# Fitting a minibinder to Probable N-acetyltransferase 14

The binder covers a varied surface on Probable N-acetyltransferase 14, an archaeal protein. One target helix offers hydrophobic side chains, neighbouring strands mix nonpolar and charged groups, and loops supply tyrosines and exposed backbone. The 70-residue minibinder meets this surface mainly through its second and third helices.

Target sequence: MKINQIIFRPFRPEDVEDVLKIASSRFKEKYSSSLILQIYKYFPEGFLVAELEGEIVGYITAVPHYPTSLRVLMVAVKREHEGRGIGSQLMGRIETLAYMKGYSSVKLEVRQDNIRAIGFYRSRGYRTVGMIEHYYSDGSDAFIMEKPLNF

Starting binder: MEELLEKILEAFREMISEGSRFSNAELHIIFIFAYNEVLRSRPDVVVDDEEFEEFYDYVMRFYRELRRRQ

Backbone model:
Amino acid sequence: MKINQIIFRPFRPEDVEDVLKIASSRFKEKYSSSLILQIYKYFPEGFLVAELEGEIVGYITAVPHYPTSLRVLMVAVKREHEGRGIGSQLMGRIETLAYMKGYSSVKLEVRQDNIRAIGFYRSRGYRTVGMIEHYYSDGSDAFIMEKPLNF
Amino acid sequence: MEELLEKILEAFREMISEGSRFSNAELHIIFIFAYNEVLRSRPDVVVDDEEFEEFYDYVMRFYRELRRRQ
């Protein structure tokens, strides 16, 4: 059996239901289709999907955090497709976009108890710069992490 | 900063629907949009991470109070 190539491309509005399915399976938080489409309309170049054989298997959304940062709002990969570097590729493409657009850093939030994700972001050059108490619906705190970009 | 926060709160209020429920993560995204709407026209203003967190906390307190009255 041959391994098909994963294609990374811009989000299109017709992808919204597939993105919502991934979001609902990976996050406790609920997102409406109107919010997903609003994120797209706000900063379309920051909304990427990963596609395998016509199936959306992952996505990332990012928007400006004025004046100098790009902020990742969501990154998710279907559970059955984890471990294939899809999340790293999505993050890397957003980091490249931020560099090309002249942003000084990329920011994100992560659950403070998600040690694996924190370790992953640290290995990519992110560091903790703050915390938001009770950020998640279950009352969990979020670390704010930031990766400086070389300009 | 009080004037900036008031403008951010006004923008946030306009983006939320009366009676709608939002997750905390959704509220954070809406807050980012409100923050950016105000800040995109103010390249002279720098808001550090602590100020950003204070603005976020203030706006979230407003939302929670609004929800209690509905």

Every verdict on binding comes from a computed assessment of a predicted structure, and neither is measured. Each mutant is made from the current lead, initially the starting binder, and compared with it. Residues belong to the binder unless identified as the target's.

## 1. Asn24Gln

Asn24, at the start of helix 2, rests against target Tyr136. Glutamine keeps the amide and adds one methylene group.

Predicted binding is essentially unchanged, so asparagine stays. Gln24 lies against target Ser137 instead, apparently trading one loop contact for another of similar value.

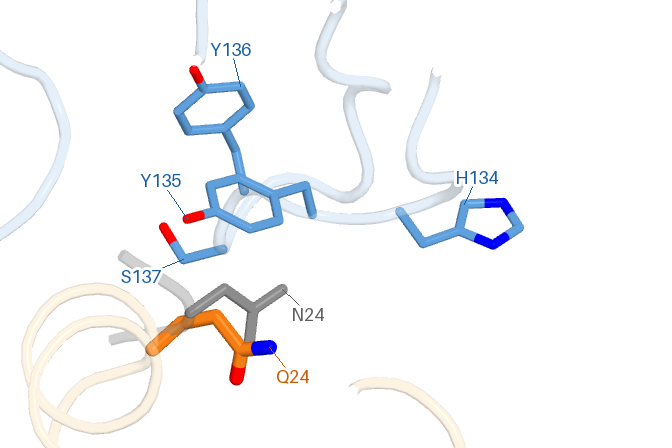
Asn24Gln, with the old side chain in gray, the new one in orange and target residues His134 to Ser137 in blue. In every panel, a dashed line is a polar contact in that particular model; the discussion ignores those that don't recur across predictions.

## 2. Arg40Lys

Toward the other end of helix 2, Arg40 leans on target Tyr66. Lysine offers the same charge on a smaller end group.

The predicted effect is neutral, and the substitution is dropped. Lys40 also touches target Tyr66, suggesting that either long side chain can supply this contact.

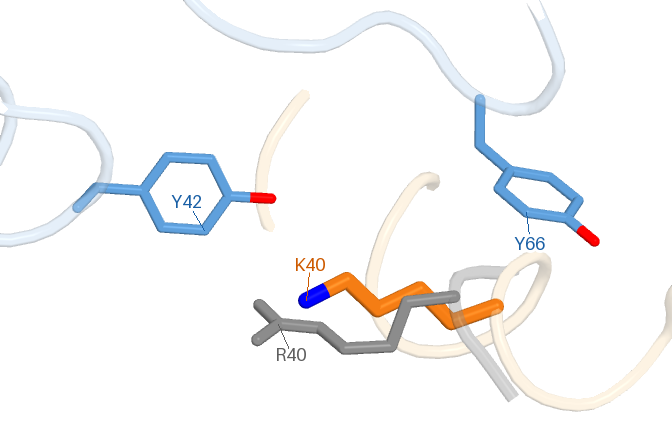
Arg40Lys beside target Tyr42 and Tyr66.

## 3. Glu26Val + Asn36Tyr

Two polar residues of helix 2 change together. Glu26 touches target Tyr31 and Leu35 and hydrogen-bonds to the backbone of target Ser32. Asn36 hydrogen-bonds to target Tyr42 and the backbone of target Pro64 and Tyr66.

This mutant is predicted to bind more weakly and is set aside. Val26 contacts target Glu29 and Tyr31, and Tyr36 contacts target Tyr42 and Pro64, but neither keeps its hydrogen bonds. The binder shifts, gaining contacts around target Tyr135 while Ile29 leaves target Tyr31 and Leu35. Lost polar anchoring is a plausible cause, though the two substitutions cannot be separated here.

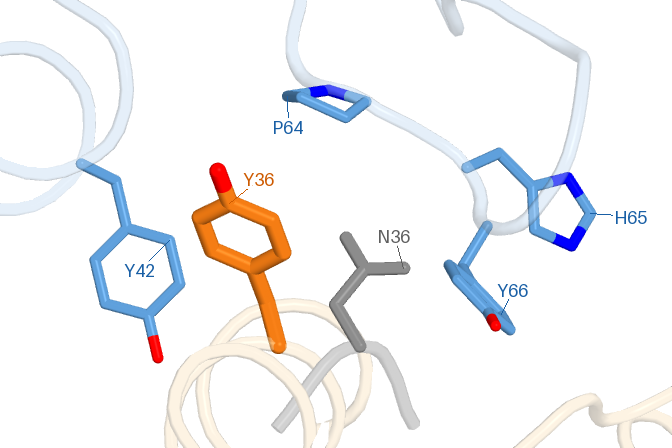
Asn36Tyr among target Tyr42, Pro64, His65 and Tyr66.

## 4. Ile30Tyr

Ile30, in helix 2, only grazes Leu35 on the target helix. Tyrosine is longer, aromatic and tipped with a hydroxyl.

The predicted effect is positive, and this mutant becomes the current lead. Tyr30 lies against target Leu35 and Gln38 and hydrogen-bonds to the latter. Its extra reach probably puts an underused position to work, with a ring for the leucine and a polar tip for the glutamine.

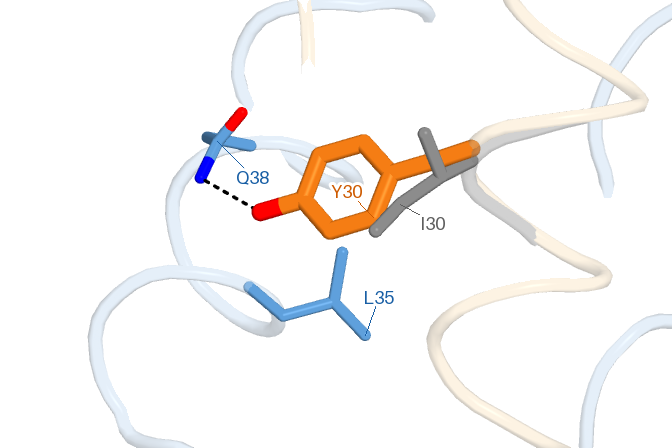
Ile30Tyr facing target Leu35 and Gln38.

## 5. Glu26Ile

In the current lead, Glu26 touches target Leu35 and hydrogen-bonds to both the backbone and side chain of target Ser32. This time it changes alone, to a branched hydrocarbon.

The mutant is predicted to bind more weakly, so glutamate remains. Ile26 contacts target Tyr31 and Leu35 but cannot bond to the serine, and contacts around binder residues 23 to 25 rearrange. Consistent with the earlier valine mutant, this site seems to prefer a flexible polar side chain to a branched nonpolar one.

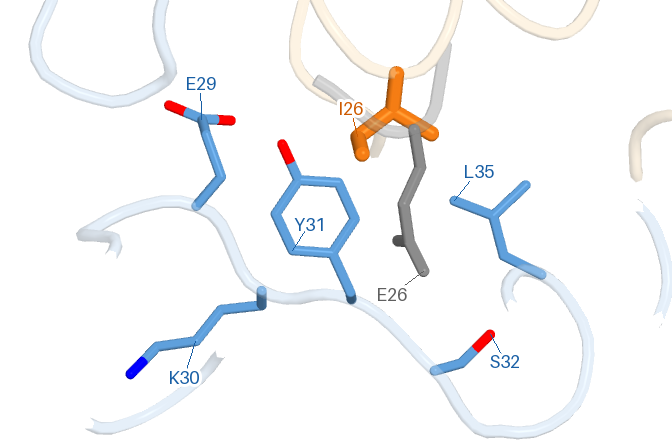
Glu26Ile near target Tyr31, Ser32 and Leu35.

## 6. Phe33Tyr

Phe33, midway along helix 2, sits against target Ile39 and Tyr42. The substitution adds a hydroxyl to its ring.

Little changes in predicted binding, and phenylalanine is kept. Tyr33 retains the contact with target Tyr42 but loses target Ile39, and a few contacts near the start of helix 2 disappear. The hydroxyl finds no partner, which may explain why it adds nothing.

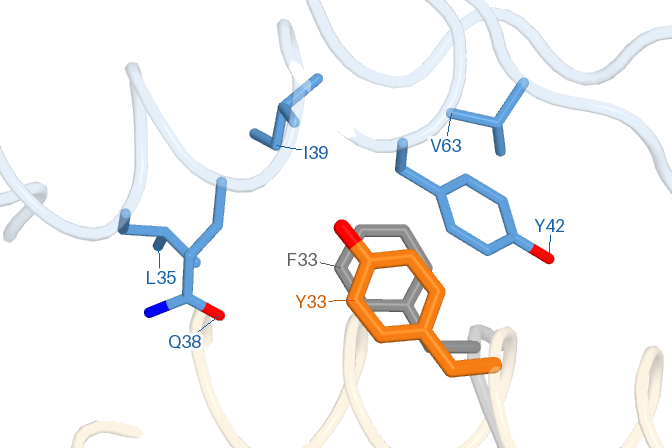
Phe33Tyr with target Gln38, Ile39 and Tyr42.

## 7. Ile32Glu

Ile32 of helix 2 rests on Arg71, in a target strand. Glutamate places a negative charge opposite this positive one.

The mutant is predicted to bind about as tightly as the current lead and is not adopted. Glu32 forms a salt bridge with target Arg71 and a hydrogen bond with target His65. The cost of stripping water from a carboxylate may cancel these gains, as often happens with interfacial ion pairs.

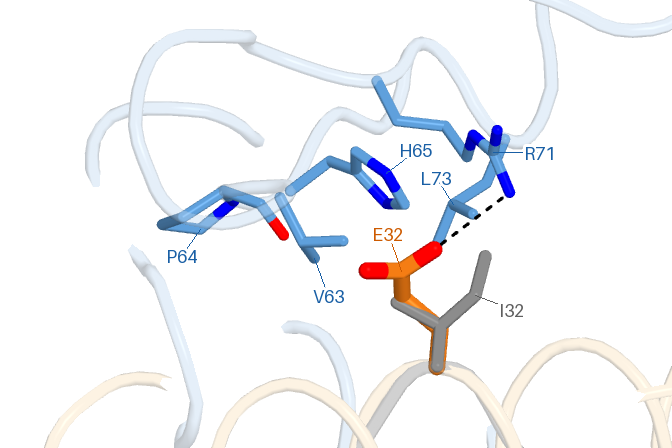
Ile32Glu beside target His65 and Arg71.

## 8. Phe52Trp

From helix 3, Phe52 contacts target His65 and Arg71. Tryptophan presents a broader aromatic face.

The predicted effect is negligible, leaving the current lead in place. Trp52 keeps both contacts and reaches target Ile132, while Glu26 loses its bond to the backbone of target Ser32. A single ring seems to provide most of the useful packing here.

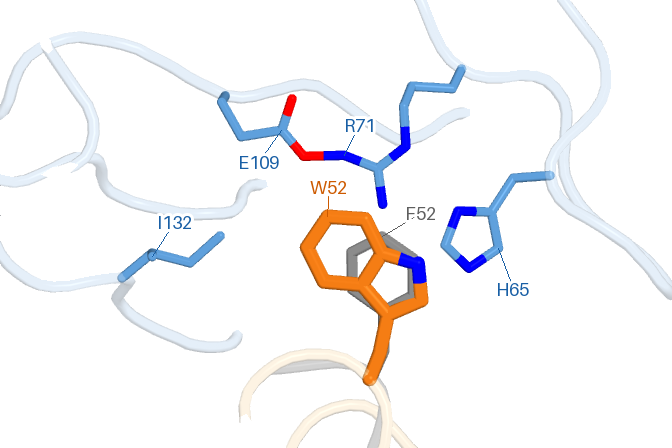
Phe52Trp among target His65, Arg71, Glu109 and Ile132.

## 9. Glu53Ala

Glu53, also in helix 3, hydrogen-bonds to the backbone of target Met131 and touches target Ile144. Alanine cuts the side chain back to a methyl group.

This mutant is predicted to bind more tightly, and Ala53 joins Tyr30 in the current lead. Ala53 only brushes target Met131 and Ile132. Elsewhere, Phe52 gains target Ile132 and Asn24 bonds to the backbone of target Tyr135, while Glu26 loses its bonds to target Ser32 and His28 leaves target Glu109. These mixed changes do not clearly explain the result. Perhaps holding a charge against nonpolar surface costs more than the hydrogen bond repays.

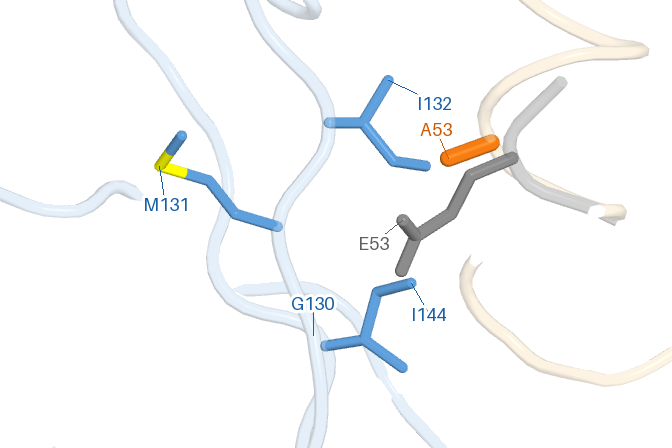
Glu53Ala opposite target Met131, Ile132 and Ile144.

## 10. Ala25Gly + His28Phe

Both positions lie early in helix 2. Ala25 touches target Tyr31, while His28 rests against target Tyr135 and hydrogen-bonds to it.

Together the substitutions have a positive predicted effect, and both enter the current lead. The Gly25 backbone hydrogen-bonds to target Glu29, and Phe28 spans target Arg71, Glu109 and Tyr135. Asn24 gains bonds to target Glu29 and Tyr136, although some packing is lost elsewhere. Glycine may let the helix approach the target loops while phenylalanine fills space more fully, but neither can be credited alone.

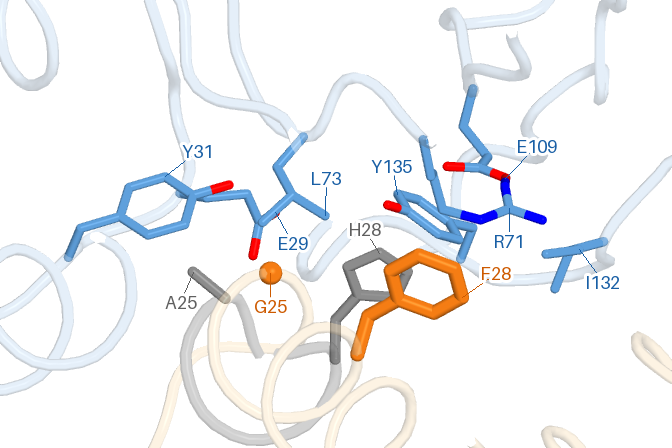
Ala25Gly + His28Phe with target Glu29, Tyr31, Arg71, Glu109 and Tyr135.

## 11. Asp57Arg

Asp57, in helix 3, has no persistent contact with the target. Arginine reverses its charge.

Predicted binding stays level, and aspartate is retained. Arg57 finds no lasting partner either, so the position is probably too distant for its charge to matter much.

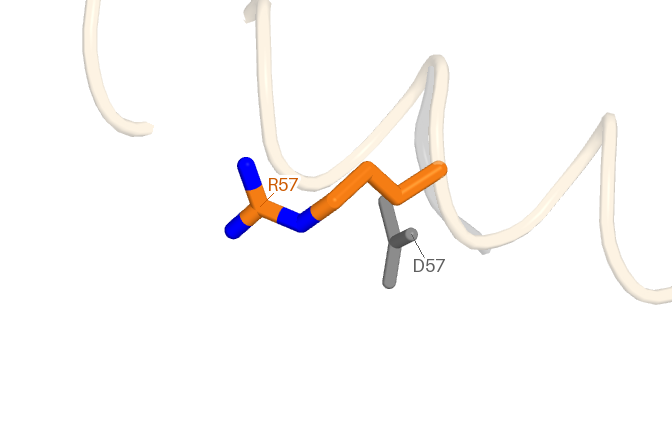
Asp57Arg, with no target residue near enough to show.

## 12. Ile29Val

Ile29 of helix 2 nestles among target Tyr31, Leu35, Ile39 and Leu73. Valine is similarly branched but one carbon smaller.

No appreciable change in binding is predicted, and isoleucine stays. Val29 loses target Tyr31 but keeps the aliphatic partners, which appear sufficient to hold this hydrophobic cluster together.

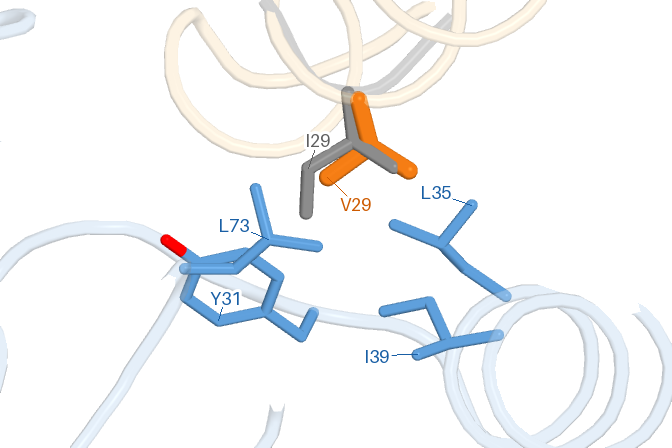
Ile29Val surrounded by target Tyr31, Leu35, Ile39 and Leu73.

## 13. Tyr56Phe

Tyr56, in helix 3, lies against target Ile132. Phenylalanine removes only its hydroxyl.

With a neutral predicted effect, the mutant is not carried forward. Phe56 makes the same contact, implying that the hydroxyl contributes little.

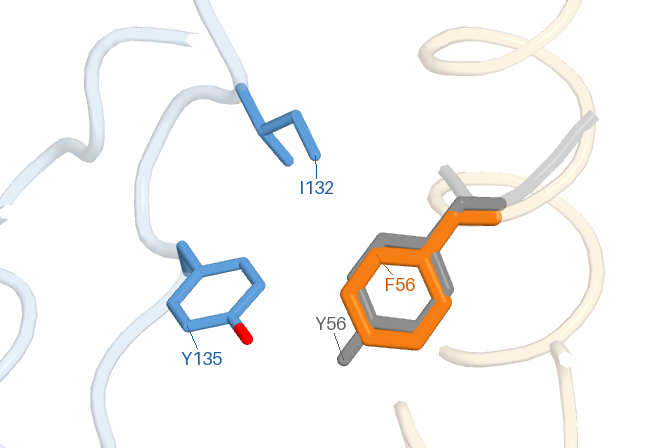
Tyr56Phe near target Ile132 and Tyr135.

## 14. Asn24Ala + Asp49Tyr

Asn24 now links two target loops: its backbone bonds to target Glu29 and Ser137, and its side chain to the backbone of target Tyr135 and Tyr136. In helix 3, Asp49 forms a salt bridge with target Lys107, close to the like charge of target Glu146.

The predicted effect is negative, and neither substitution is kept. Ala24 still touches target Tyr136 and Ser137, but only its bond to target Glu29 survives. Tyr49 exchanges the salt bridge for contact with target Val129. Either loss of polar interactions could be responsible, or both.

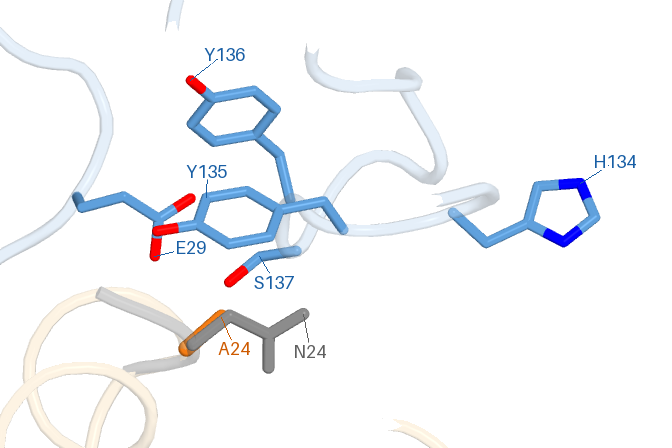
Asn24Ala with target Glu29 and target residues His134 to Ser137.

## 15. Glu18Leu

Glu18 sits in the loop before helix 2 and has no regular partner on the target. Leucine replaces its charge with a hydrophobic group.

The mutant is predicted to bind much as before, so glutamate remains. Leu18 likewise stays out of the interface, which probably explains the indifference. Tyr30 regains its packing against target Gln38 without evident benefit.

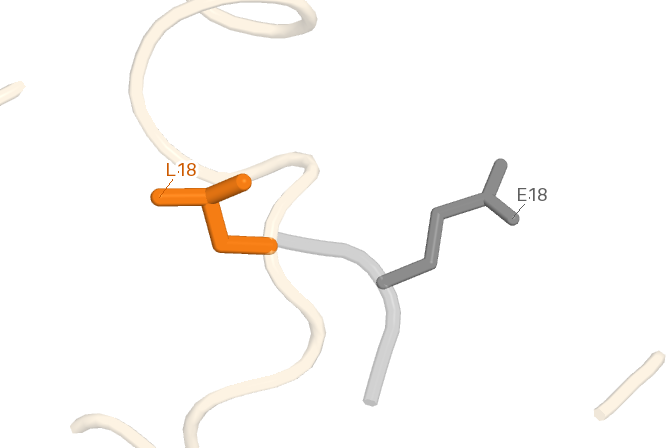
Glu18Leu, with the old binder overlaid on the new pose and no target residue close enough to draw.

## 16. Tyr56His

Tyr56, still resting on target Ile132, is replaced by a smaller, more polar ring.

Predicted binding hardly moves, and the current lead stands. His56 preserves the contact, as phenylalanine does, suggesting that this position accepts several kinds of ring.

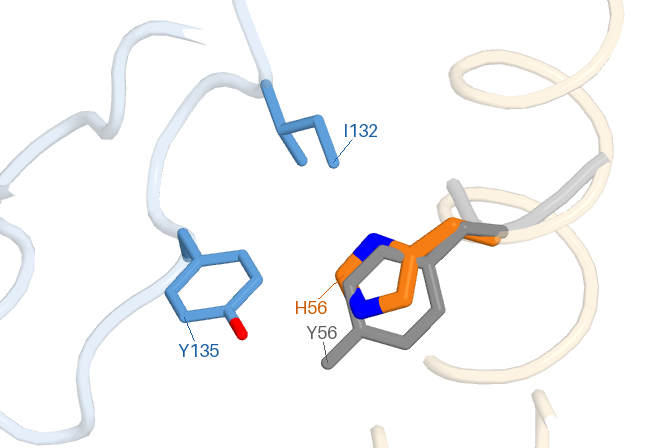
Tyr56His alongside target Ile132 and Tyr135.

## 17. Gly25Leu

Gly25 hydrogen-bonds through its backbone to target Glu29. Leucine adds a sizeable side chain at this end of helix 2.

The mutant is predicted to bind more weakly, and glycine is retained. Leu25 touches target Tyr31, but the backbone bond is gone. Asn24 also loses its backbone bonds to target Glu29 and Ser137, and Ser23 stops packing against target Lys30. The added bulk probably holds the helix away from the loops.

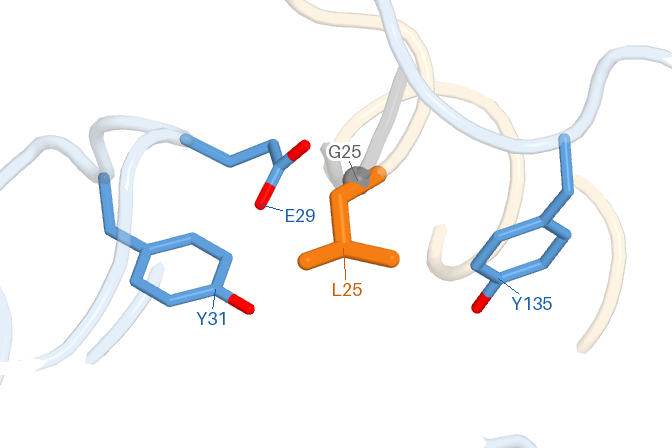
Gly25Leu among target Glu29, Tyr31 and Tyr135.

## What this target wants from a binder

The best design carries Ala25Gly + His28Phe + Ile30Tyr + Glu53Ala. It is predicted to bind far more tightly than the starting binder, and its interface is modelled with confidence.

Final binder: MEELLEKILEAFREMISEGSRFSNGELFIYFIFAYNEVLRSRPDVVVDDEEFAEFYDYVMRFYRELRRRQ

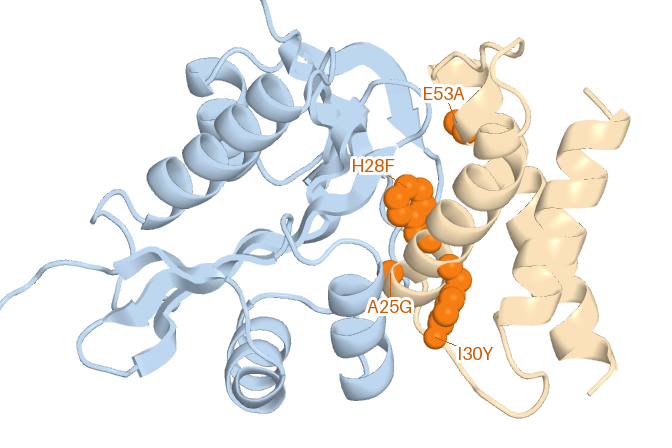
The final complex, with the target in pale blue, the binder in pale orange and side chains that differ from the start as orange spheres.

The predictions favor a hydrophobic face on helix 2. Ile29, for which valine also serves, and aromatic Phe33 cover the patch around target Leu35, Ile39 and Tyr42. Tyr30 extends that face and bonds to target Gln38. Phe28, tested only together with Gly25, reaches across target Arg71, Glu109 and Tyr135.

On either side, the favored designs make close polar contacts. Asn24 and tiny Gly25 engage the target loops, while Asn36 bonds to target Tyr42 and nearby backbone. Glutamate is preferred to isoleucine at position 26, although its bonds to target Ser32 sometimes lapse without a predicted penalty. Along helix 3, the favored pattern is a ring at positions 52 and 56, small uncharged alanine at 53, and Asp49 opposite target Lys107. The evidence for Asn24, Asn36 and Asp49 is less direct, since their replacement weakens predicted binding only in double mutants.

The predictions argue against bulk at position 25, branched nonpolar residues at 26 and glutamate at 53. They show no advantage in the substitutions tried at positions 18 and 57, outside the interface, or in an added salt bridge at 32.